Editing a nanobody against a Gemmatimonadota cold-shock domain protein

The target, a cold-shock domain (CSD) protein from Gemmatimonadota: MSQSKRPDDLAREAAGEPPQPIGTVATRIGTVKYWREEKGYGAIASDATAPWDIWCHFMHIAEMPGFRSLEPGQRVDVEYIRMDQESFRFIATRVRRLDAA

The starting nanobody: QVQLVESGGGLVQAGGSLRLSCAASGSIDRIFIMGWYRQAPGKQRELVATIFIGIGIKYADSVKGRFTISRDNAKNTVYLQMNSLKPEDTAVYYCRHRIIVGRILWNYWGQGTQVTVSS

Computed backbone of the complex, before any changes:
Amino acid sequence: MSQSKRPDDLAREAAGEPPQPIGTVATRIGTVKYWREEKGYGAIASDATAPWDIWCHFMHIAEMPGFRSLEPGQRVDVEYIRMDQESFRFIATRVRRLDAA
Amino acid sequence: QVQLVESGGGLVQAGGSLRLSCAASGSIDRIFIMGWYRQAPGKQRELVATIFIGIGIKYADSVKGRFTISRDNAKNTVYLQMNSLKPEDTAVYYCRHRIIVGRILWNYWGQGTQVTVSS
């Protein structure tokens, strides 16, 4: 129903604006390409996003007690969004380690 | 339900400083972009500063070197330190977060806080 909004709705909504949907997150299987332990981030490769990697920060690693990090070759279930920026196209919003393949 | 509440606005002389805060309540471990926008009278809302989790920080050219965005991970609070304020910085300042809820990416906006810089 958001497609039927009046032209002035954005101006009227500025003072008490409801949350606006932007898009749907995607979930895929990926493989950790590299992990920079000192910086706490790395890259995940997935067929769904090739040739672009998915960036992952340690704070988005789920179901991992203690120090959160990934290892190259680790299979993951990755939830991500498209970010169309000069350096990359995708960023992880949640990553869960899977059993070894 | 996610709710954003801004504070720290007010009246300040040119050259002065203010620190804005934005406290987020609700499911905060799903926030991945935090930021500040502003809207001056008669102008469109514009980006001031954002933090992209896992990417970095971006500033509007007009505030670079004067404003600093930061966050407190423990309290899910984002700050905007505004130094060397100018009359042109007068605006309503809004925090905006991009948050995942129900597998949908959402923009959440605060109610805004007025910043007025007198000459």
């Amino acid at each position: 129903m958001s497609q039927s909004k009046r032209p002035d709705d954005l101006a009227r909504e500025a003072a008490g604006e409801p949350p606006q949907p932007i898009g749907t997150v995607a979930t895929r299987i990926g493989t950790v390409k590299y992990w920079r332990e000192e910086k706490g981030y790395g890259a995940i490769a997935s067929d769904a996003t090739a040739p672009w990697d998915i960036w992952c920060h340690f704070m988005h690693i789920a179901e991992m007690p203690g120090f959160r990090s990934l290892e190259p070759g680790q299979r993951v279930d990755v939830e991500y969004i498209r970010m169309d920026q000069e350096s990359f196209r995708f960023i992880a919003t949640r990553v869960r380690r899977l059993d070894a393949a | 339900q996610v709710q954003l509440v801004e504070s720290g606005g007010g009246l300040v002389q040119a050259g002065g400083s203010l620190r804005l805060s934005c406290a987020a309540s609700g499911s905060i471990d799903r926030i991945f972009i935090m930021g500040w926008y502003r809207q001056a009278p008669g102008k469109q809302r514009e980006l001031v500063a954002t933090i992209f989790i896992g990417i970095g920080i971006k500033y509007a050219d007009s505030v670079k070197g004067r404003f600093t965005i930061s966050r407190d991970n423990a309290k899910n609070t984002v700050y905007l330190q505004m130094n060397s304020l100018k009359p042109e910085d007068t605006a309503v300042y809004y925090c905006r977060h991009r948050i995942i809820v129900g597998r949908i990416l959402w923009n959440y906006w605060g109610q805004g806080t007025q910043v007025t810089v007198s000459s």

Residues are numbered sequentially along each chain, not by an antibody scheme. All structures and binding effects here were computed, and none was measured.

The site centred on a target strand running from Gln20 to Thr27. The binder's CDR3 lay along it, with backbone hydrogen bonds from Arg103 to target Val25, Leu105 to target Ile22 and Gly23, and Asn107 to target Gln20. Nearby, CDR1 Phe32 rested on target Ile81 and Thr93, and CDR2 Phe52 on target Met83. CDR1 Arg30 formed a salt bridge with target Glu79 while lying against the like-charged target Arg94. Each design was built from, and compared with, the best so far, called the incumbent.

Design 1. Here R30L+F52H+R98S+N107L was predicted to lower binding sharply. No reliable pose emerged, so the new contacts were unknown. The edits removed the Arg30 salt bridge and changed the side chains covering target Met83 and Ile22, too much at once to single out a cause. The starting nanobody remained the incumbent.

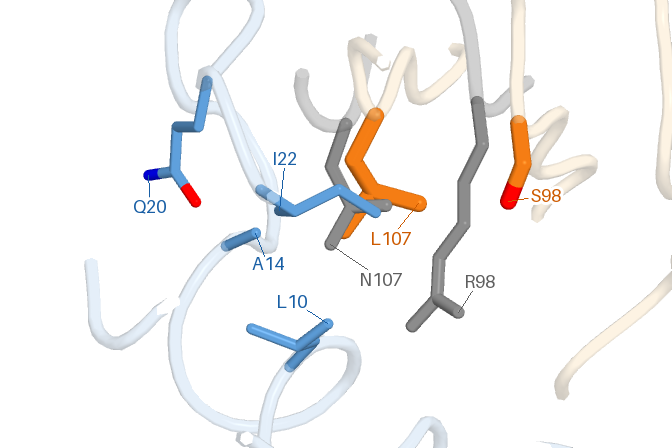
N107L and R98S near target Gln20 and Ile22, with old side chains gray, new ones orange and target residues blue. These views use one predicted model apiece and draw its polar contacts as dashes; the text goes by what most predictions agree on, which may be fewer bonds.

Design 2. Predicted binding under F52I+I100R was severely impaired, and the complex could not be modelled with confidence. Binder Ile100 had packed on target Val25 and Thr93, a snug setting that may suit a long, charged arginine poorly. Phe52 was replaced too, so that remained an inference.

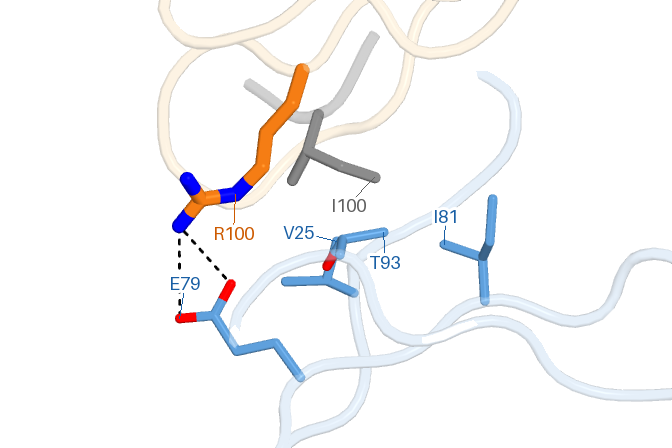
I100R beside target Val25, Glu79, Ile81 and Thr93.

Design 3. I31L+G54T left the binder's modelled hold about as it was in the incumbent. Binder position 31 made no consistent contact with either side chain, and position 54 only grazed target His57 before and after. Binder Phe32 picked up target Ile91, with no evident benefit. The edits were not kept.

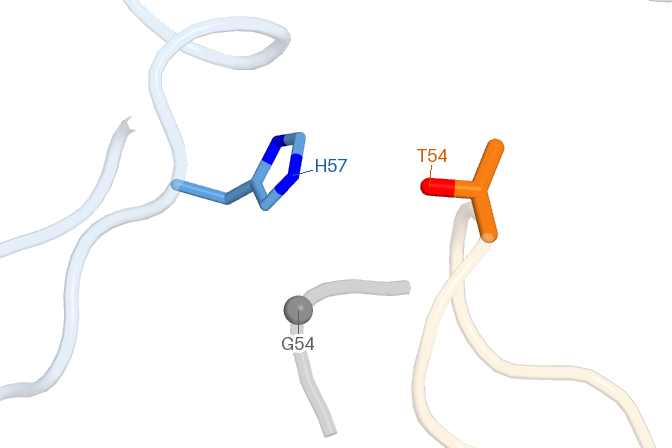
G54T near target His57, with the old binder laid onto the new pose.

Design 4. Here R30D+I53N was predicted to keep binding steady. Binder Asp30 lost touch with the target, giving up both the salt bridge to Glu79 and the unfavorable closeness to Arg94, which may have roughly cancelled. Binder position 53 stayed marginal, near target His60, and Phe32 again reached target Ile91. The incumbent stood.

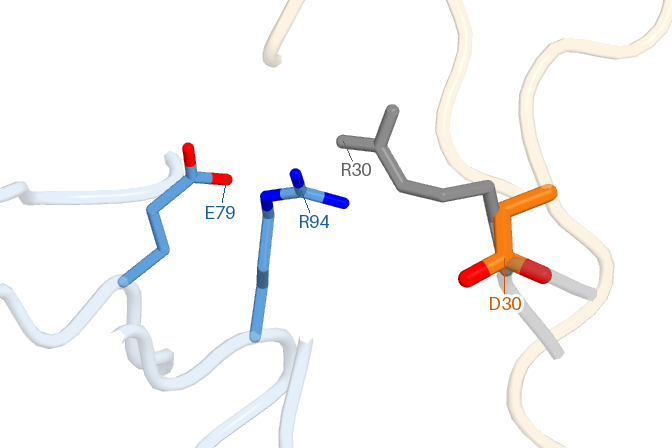
R30D with target Glu79 and Arg94.

Design 5. Computed binding under F52L+I100V was preserved. Binder Leu52 no longer reached target Met83, and Val100 kept target Val25 but lost Thr93. Both lost contacts therefore seemed dispensable, and a smaller hydrophobe appeared adequate at position 100. Neither edit was carried forward.

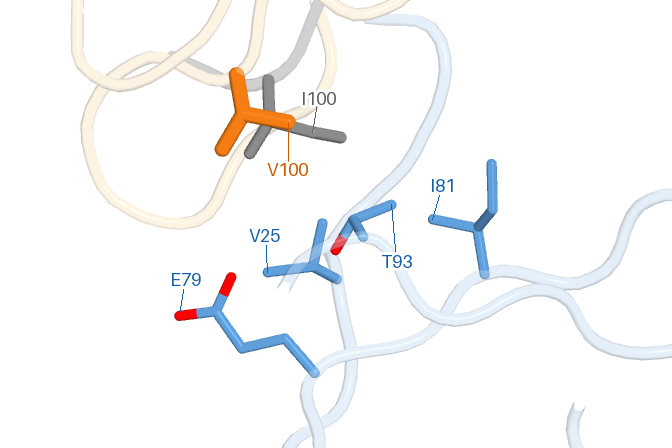
I100V among target Val25, Glu79, Ile81 and Thr93.

Design 6. I33V+F52E+L105M+N107Q left the predicted hold tighter than the incumbent's. Binder Gln107 kept its backbone bond and its packing on target Ile22, and added a hydrogen bond to target Gln20, plausibly through its longer reach. Met105 reproduced the contacts of Leu105, while Val33 and Glu52 made no lasting ones. Binder Ile53 gained a backbone hydrogen bond to target His60. No single edit could be credited, and all four passed into the new incumbent.

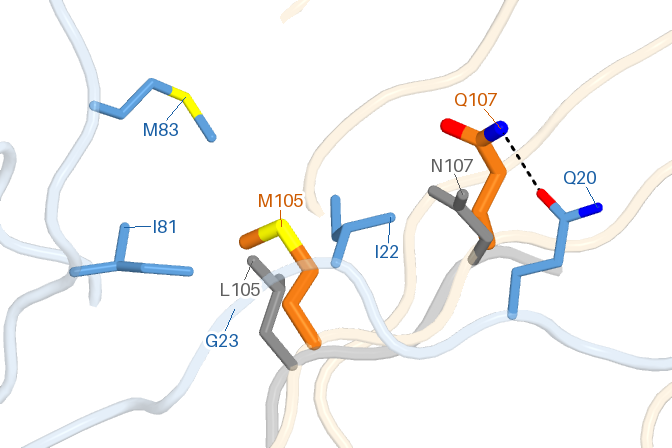
L105M and N107Q against target Gln20, Ile22, Gly23, Ile81 and Met83.

Design 7. Here R30K+I55V was predicted to lower binding. Binder Lys30 left target Glu79 and Arg94 and hydrogen-bonded to target His60 and the Thr93 backbone, while binder Ile53 lost its bond to His60. The shorter Val55 kept target Gln85 but traded Ile91 for Trp55. Losing hydrophobic cover on Ile91 may have been the cost, though the edits were not separated. Design 6 remained the incumbent.

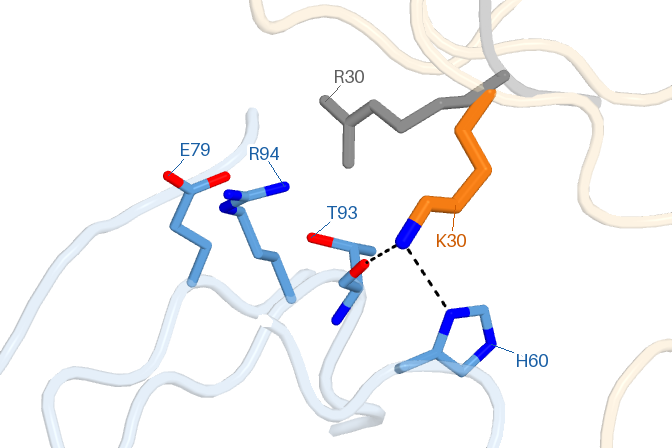
R30K amid target His60, Glu79, Thr93 and Arg94.

Design 8. Modelled binding under R103I+Y108Q was heavily impaired, with no trustworthy pose. In the incumbent, binder Arg103 paired backbones with target Val25, and Tyr108 lay on target Pro19. Aromatic rings stack well on proline, which glutamine would imitate poorly. Both ends of the CDR3 pairing changed, and either could have mattered.

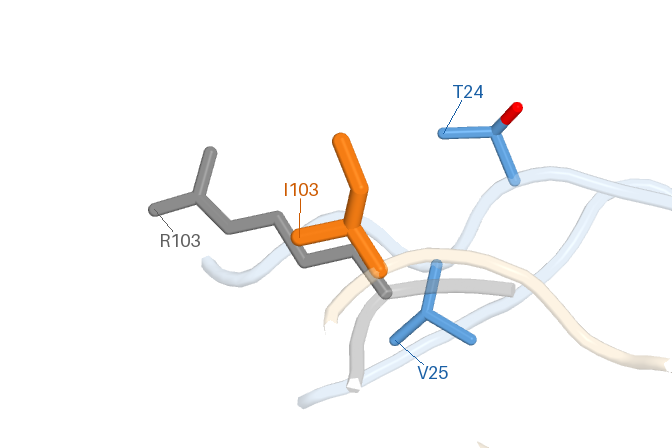
R103I next to target Thr24 and Val25.

Design 9. R30T+G54T+R103L+M105L left the expected hold far looser than the incumbent's, and the binder found no dependable placement. Thr54 had been tolerated in design 3, and Leu105 was the starting residue. Suspicion thus leaned toward the loss of Arg103, opposite target Val25, although Thr30 or the combination could not be excluded.

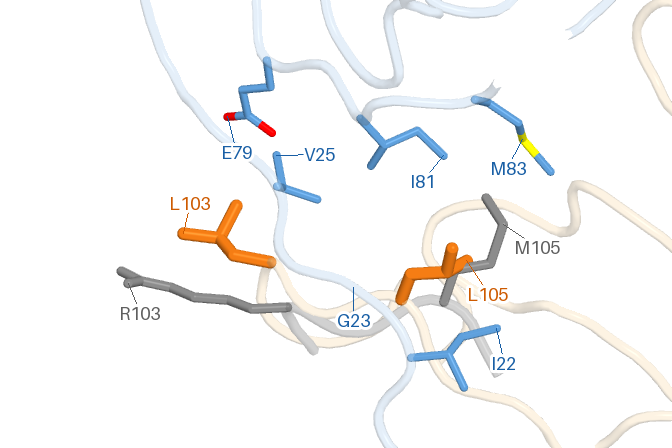
M105L and R103L near target Ile22, Gly23, Val25 and Ile81.

Design 10. Here R30Y+M105Y was predicted to lower binding greatly. Binder Tyr30 exchanged the salt bridge for packing and a hydrogen bond on target His60. Tyr105 kept the backbone bonds and packed on target Gly23 as well as Ile22 and Ile81. However, the pose shifted, and binder Phe32 lost target Thr93 while Ile53 lost its bond to target His60. One or both rigid rings may have been too bulky for the original fit.

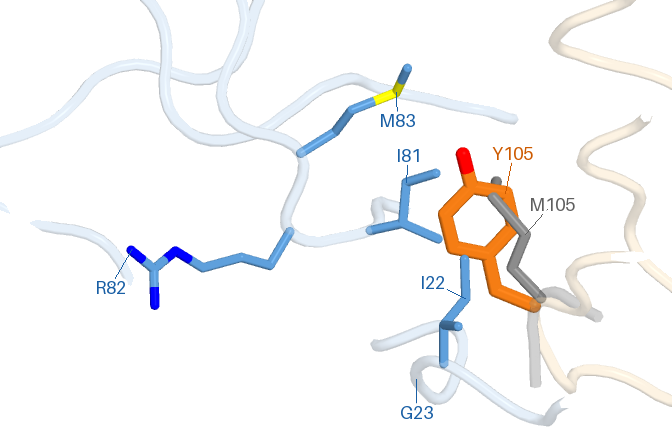
M105Y against target Ile22, Gly23, Ile81 and Met83.

Design 11. Predicted binding under R30K+F32M was improved. Binder Lys30 again left target Arg94 and bonded to target His60 and the Thr93 backbone, now also packing on Thr93. Met32 gave up target His60, kept Met83 and Thr93, and added Ile91. Elsewhere, binder Glu52 formed a salt bridge with target Arg89, and Arg98 and Arg103 bonded to the backbones of target Met83 and Val25 respectively, while Ile53 lost His60.
Since R30K also appeared in design 7, its effect seemed to depend on its company. A flexible methionine may have made room for it, or keeping Ile55 may have mattered. This became the incumbent.

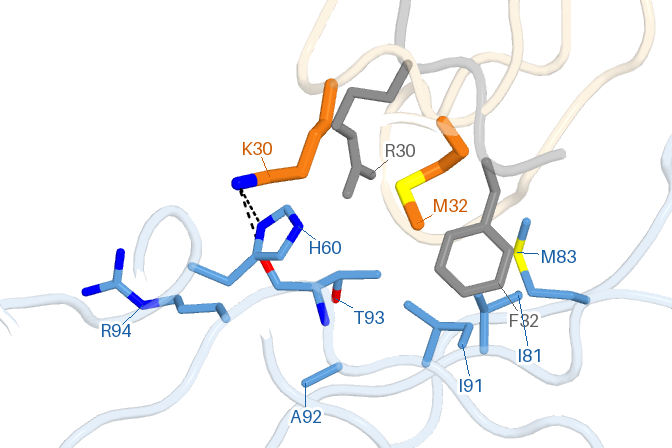
F32M and R30K beside target His60, Met83, Ile91 and Thr93.

Design 12. E52T+R98F+M105L+Q107L left the computed hold looser than the incumbent's. Binder Thr52 replaced the salt bridge to target Arg89 with a neutral hydrogen bond to Gln85. Phe98 still covered target Ile22 but had no side-chain donor for the Met83 backbone. Leu105 and Leu107 preserved the strand pairing, while binder Met32 lost target Ile91. Some new packing appeared on target Met83 and Ile81, but apparently did not repay these losses.

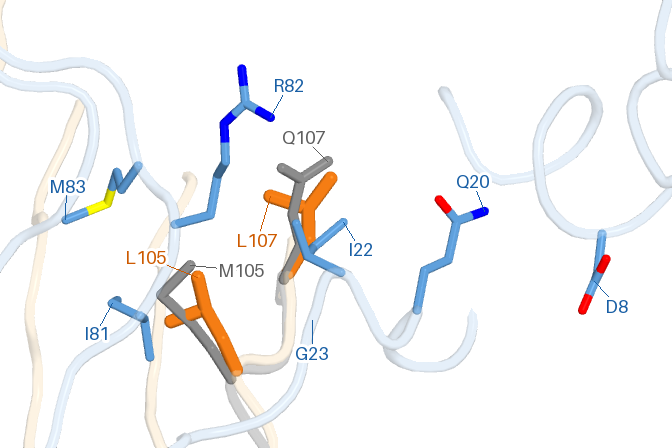
M105L and Q107L along target Gln20, Ile22, Ile81 and Met83.

Design 13. Here K30R+Q107L was predicted to lower binding steeply. Binder Arg30 regained target Glu79 but again sat against Arg94. Binder Met32 moved from target Met83 and Ile91 to His60, and Glu52 lost its salt bridge. Leu107 made the same contacts as Gln107, so the rearrangement around CDR1 was the more visible explanation, though not an isolated one.

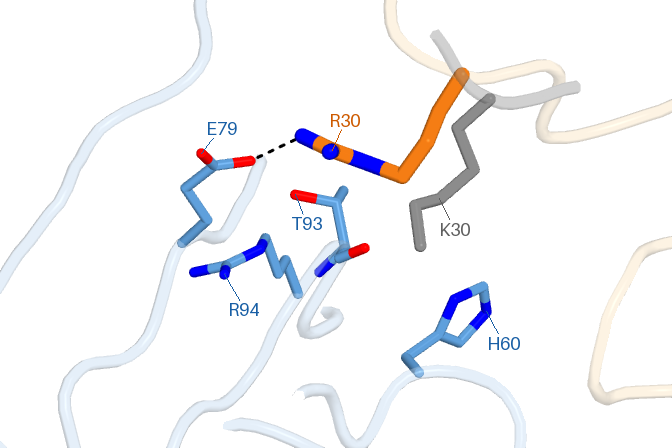
K30R with target His60, Glu79, Thr93 and Arg94.

Design 14. Expected binding under K30R+I55V+M105L+Q107L was badly impaired, and the pose moved. This time binder Arg30 reached target His60 but missed Thr93, so repulsion from target Arg94 could not be the whole story for arginine. Val55 lost target Trp55 and Ile91, and binder Arg98 lost the target Met83 backbone. Both leucines kept their backbone bonds, suggesting that strand pairing alone was not enough.

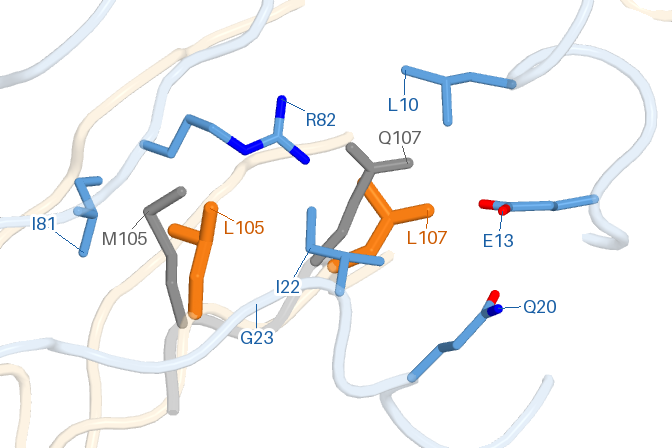
M105L and Q107L near target Gln20, Ile22, Gly23 and Ile81.

Design 15. K30N+R103T+M105E+Y108G left the predicted hold much looser than the incumbent's, without a credible pose. Binder Met105 had lain on target Ile22 and Ile81, where a glutamate's charge would be costly to bury. The edits also removed the side chains that met target His60, Thr27 and Pro19, so several causes were possible.

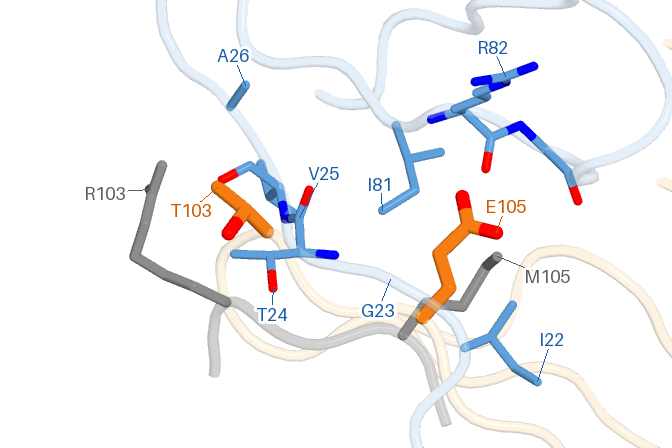
R103T and M105E near target Ile22, Val25 and Ile81, with the variant laid onto the earlier design's pose.

Design 16. Here G54I+I104L+W106E+Y108M was predicted to lower binding drastically, and no convincing complex formed. Binder Ile104, Trp106 and Tyr108 had together covered target Pro19 to Pro21, so removing both aromatics probably stripped much of that packing. Ile54 also added bulk where glycine had just brushed target Trp55, His57 and Met59.

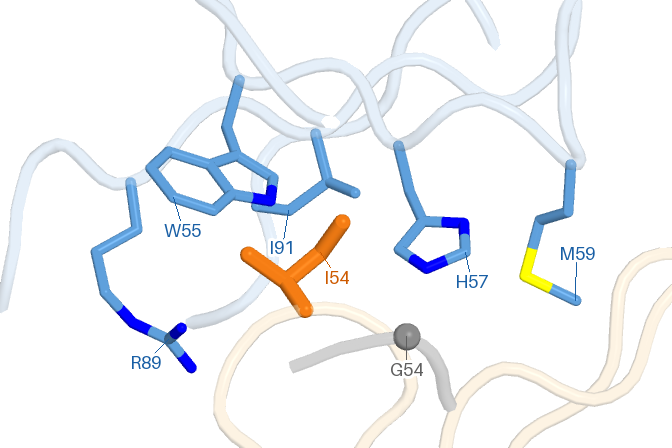
G54I near target Trp55, His57 and Met59, with the variant laid onto the earlier design's pose.

Design 17. Modelled binding under M105L+W106T was strongly impaired. Binder Leu105 retained its contacts, and Thr106 still touched target Pro19, Gln20 and Pro21, although threonine offers far less surface than tryptophan. The pose shifted, separating binder Met32, Glu52 and Ile55 from target Met83, Arg89 and Ile91 respectively. The large ring may have helped orient the whole binder, but M105L could have contributed.

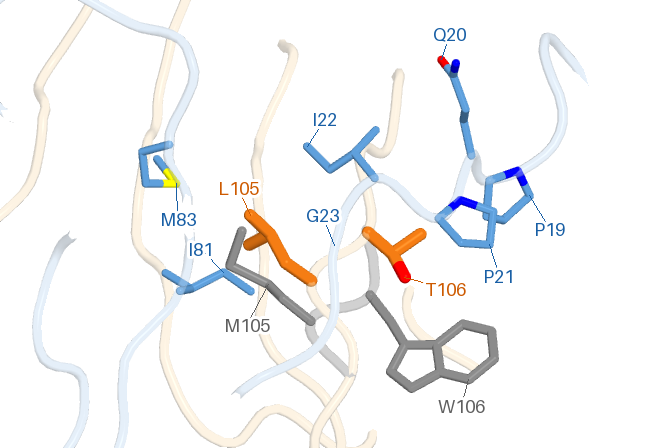
M105L and W106T along target Pro19 to Gly23 and Ile81.

Design 18. G54R+R98Q+R103L+I104L left the computed hold far looser than the incumbent's, and the pose was too uncertain to read. Binder Arg98 had bonded to the target Met83 backbone, and Arg103 to target Val25 and Thr27, side-chain bonds that Leu103 could not make. Arg54 may also have been unwelcome near target Arg89.

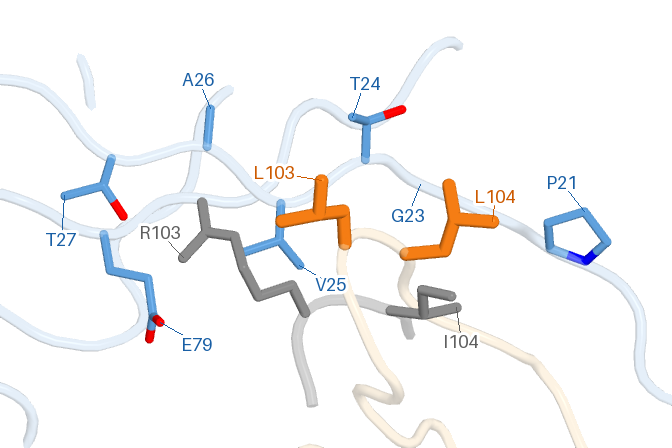
R103L and I104L beside target Pro21, Val25, Thr27 and Glu79.

Design 19. Here I55G+R103Y was predicted to lower binding severely, again with no reliable pose. Glycine removed the binder side chain that had packed on target Trp55 and Ile91. Tyrosine at 103 probably could not match arginine's flexible reach and multiple hydrogen-bond donors at target Val25 and Thr27. The two effects could not be separated.

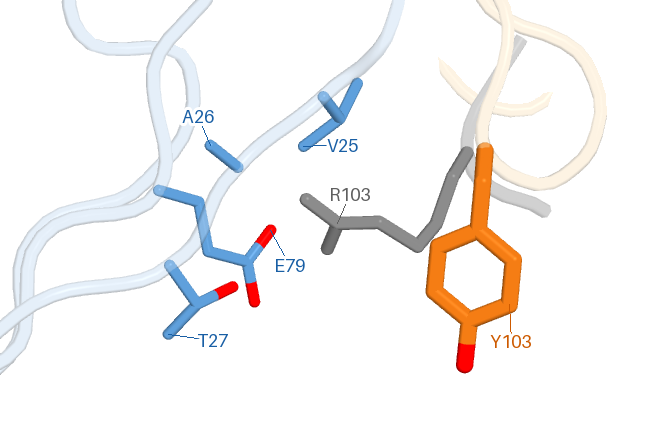
R103Y near target Val25, Ala26, Thr27 and Glu79.

The best overall was design 11, carrying R30K+F32M+I33V+F52E+L105M+N107Q. It was predicted to bind far better than the starting nanobody, with moderate confidence in the modelled interface.

Its sequence: QVQLVESGGGLVQAGGSLRLSCAASGSIDKIMVMGWYRQAPGKQRELVATIEIGIGIKYADSVKGRFTISRDNAKNTVYLQMNSLKPEDTAVYYCRHRIIVGRIMWQYWGQGTQVTVSS

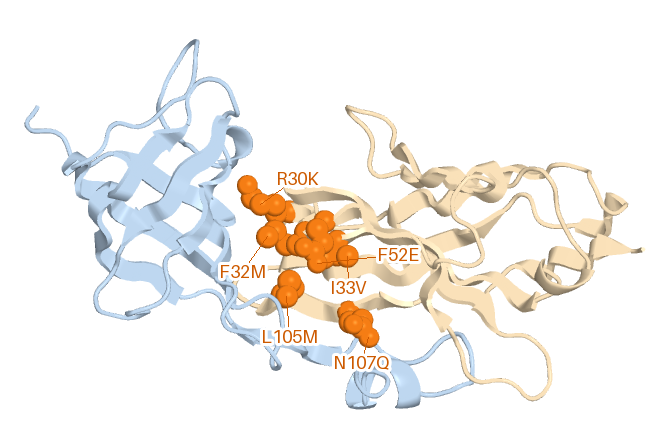
The final complex, with the target pale blue, the binder pale orange and side chains that differ from the start as orange spheres.

The predictions favored, first, a CDR3 paired backbone to backbone with the target strand from Gln20 to Val25. Along it, they favored binder Arg103 for hydrogen bonds at target Val25 and Thr27, a flexible hydrophobe such as Met105 over target Ile22 and Ile81, and a polar Gln107 opposite target Gln20. Binder Ile104, Trp106 and Tyr108 supplied broad nonpolar cover for the target's two prolines. Position 100 suited a compact hydrophobe, and Arg98 both packed on target Ile22 and bonded to the Met83 backbone.

Beside the strand, the predictions favored binder Lys30 together with Met32, spanning target His60, Met83, Ile91 and Thr93. They also favored an acidic residue at binder position 52 facing target Arg89, and a full-sized Ile55 on target Trp55 and Ile91.

The changes to avoid were replacing binder Arg103 or Arg98, removing the aromatics at 106 and 108, shortening Ile55, and introducing charge at 100, charge or a ring at 105, or leucine at 107. Every design with one of these was predicted to bind less well. Each also carried other edits, so these preferences were inferred from combinations and not established one residue at a time.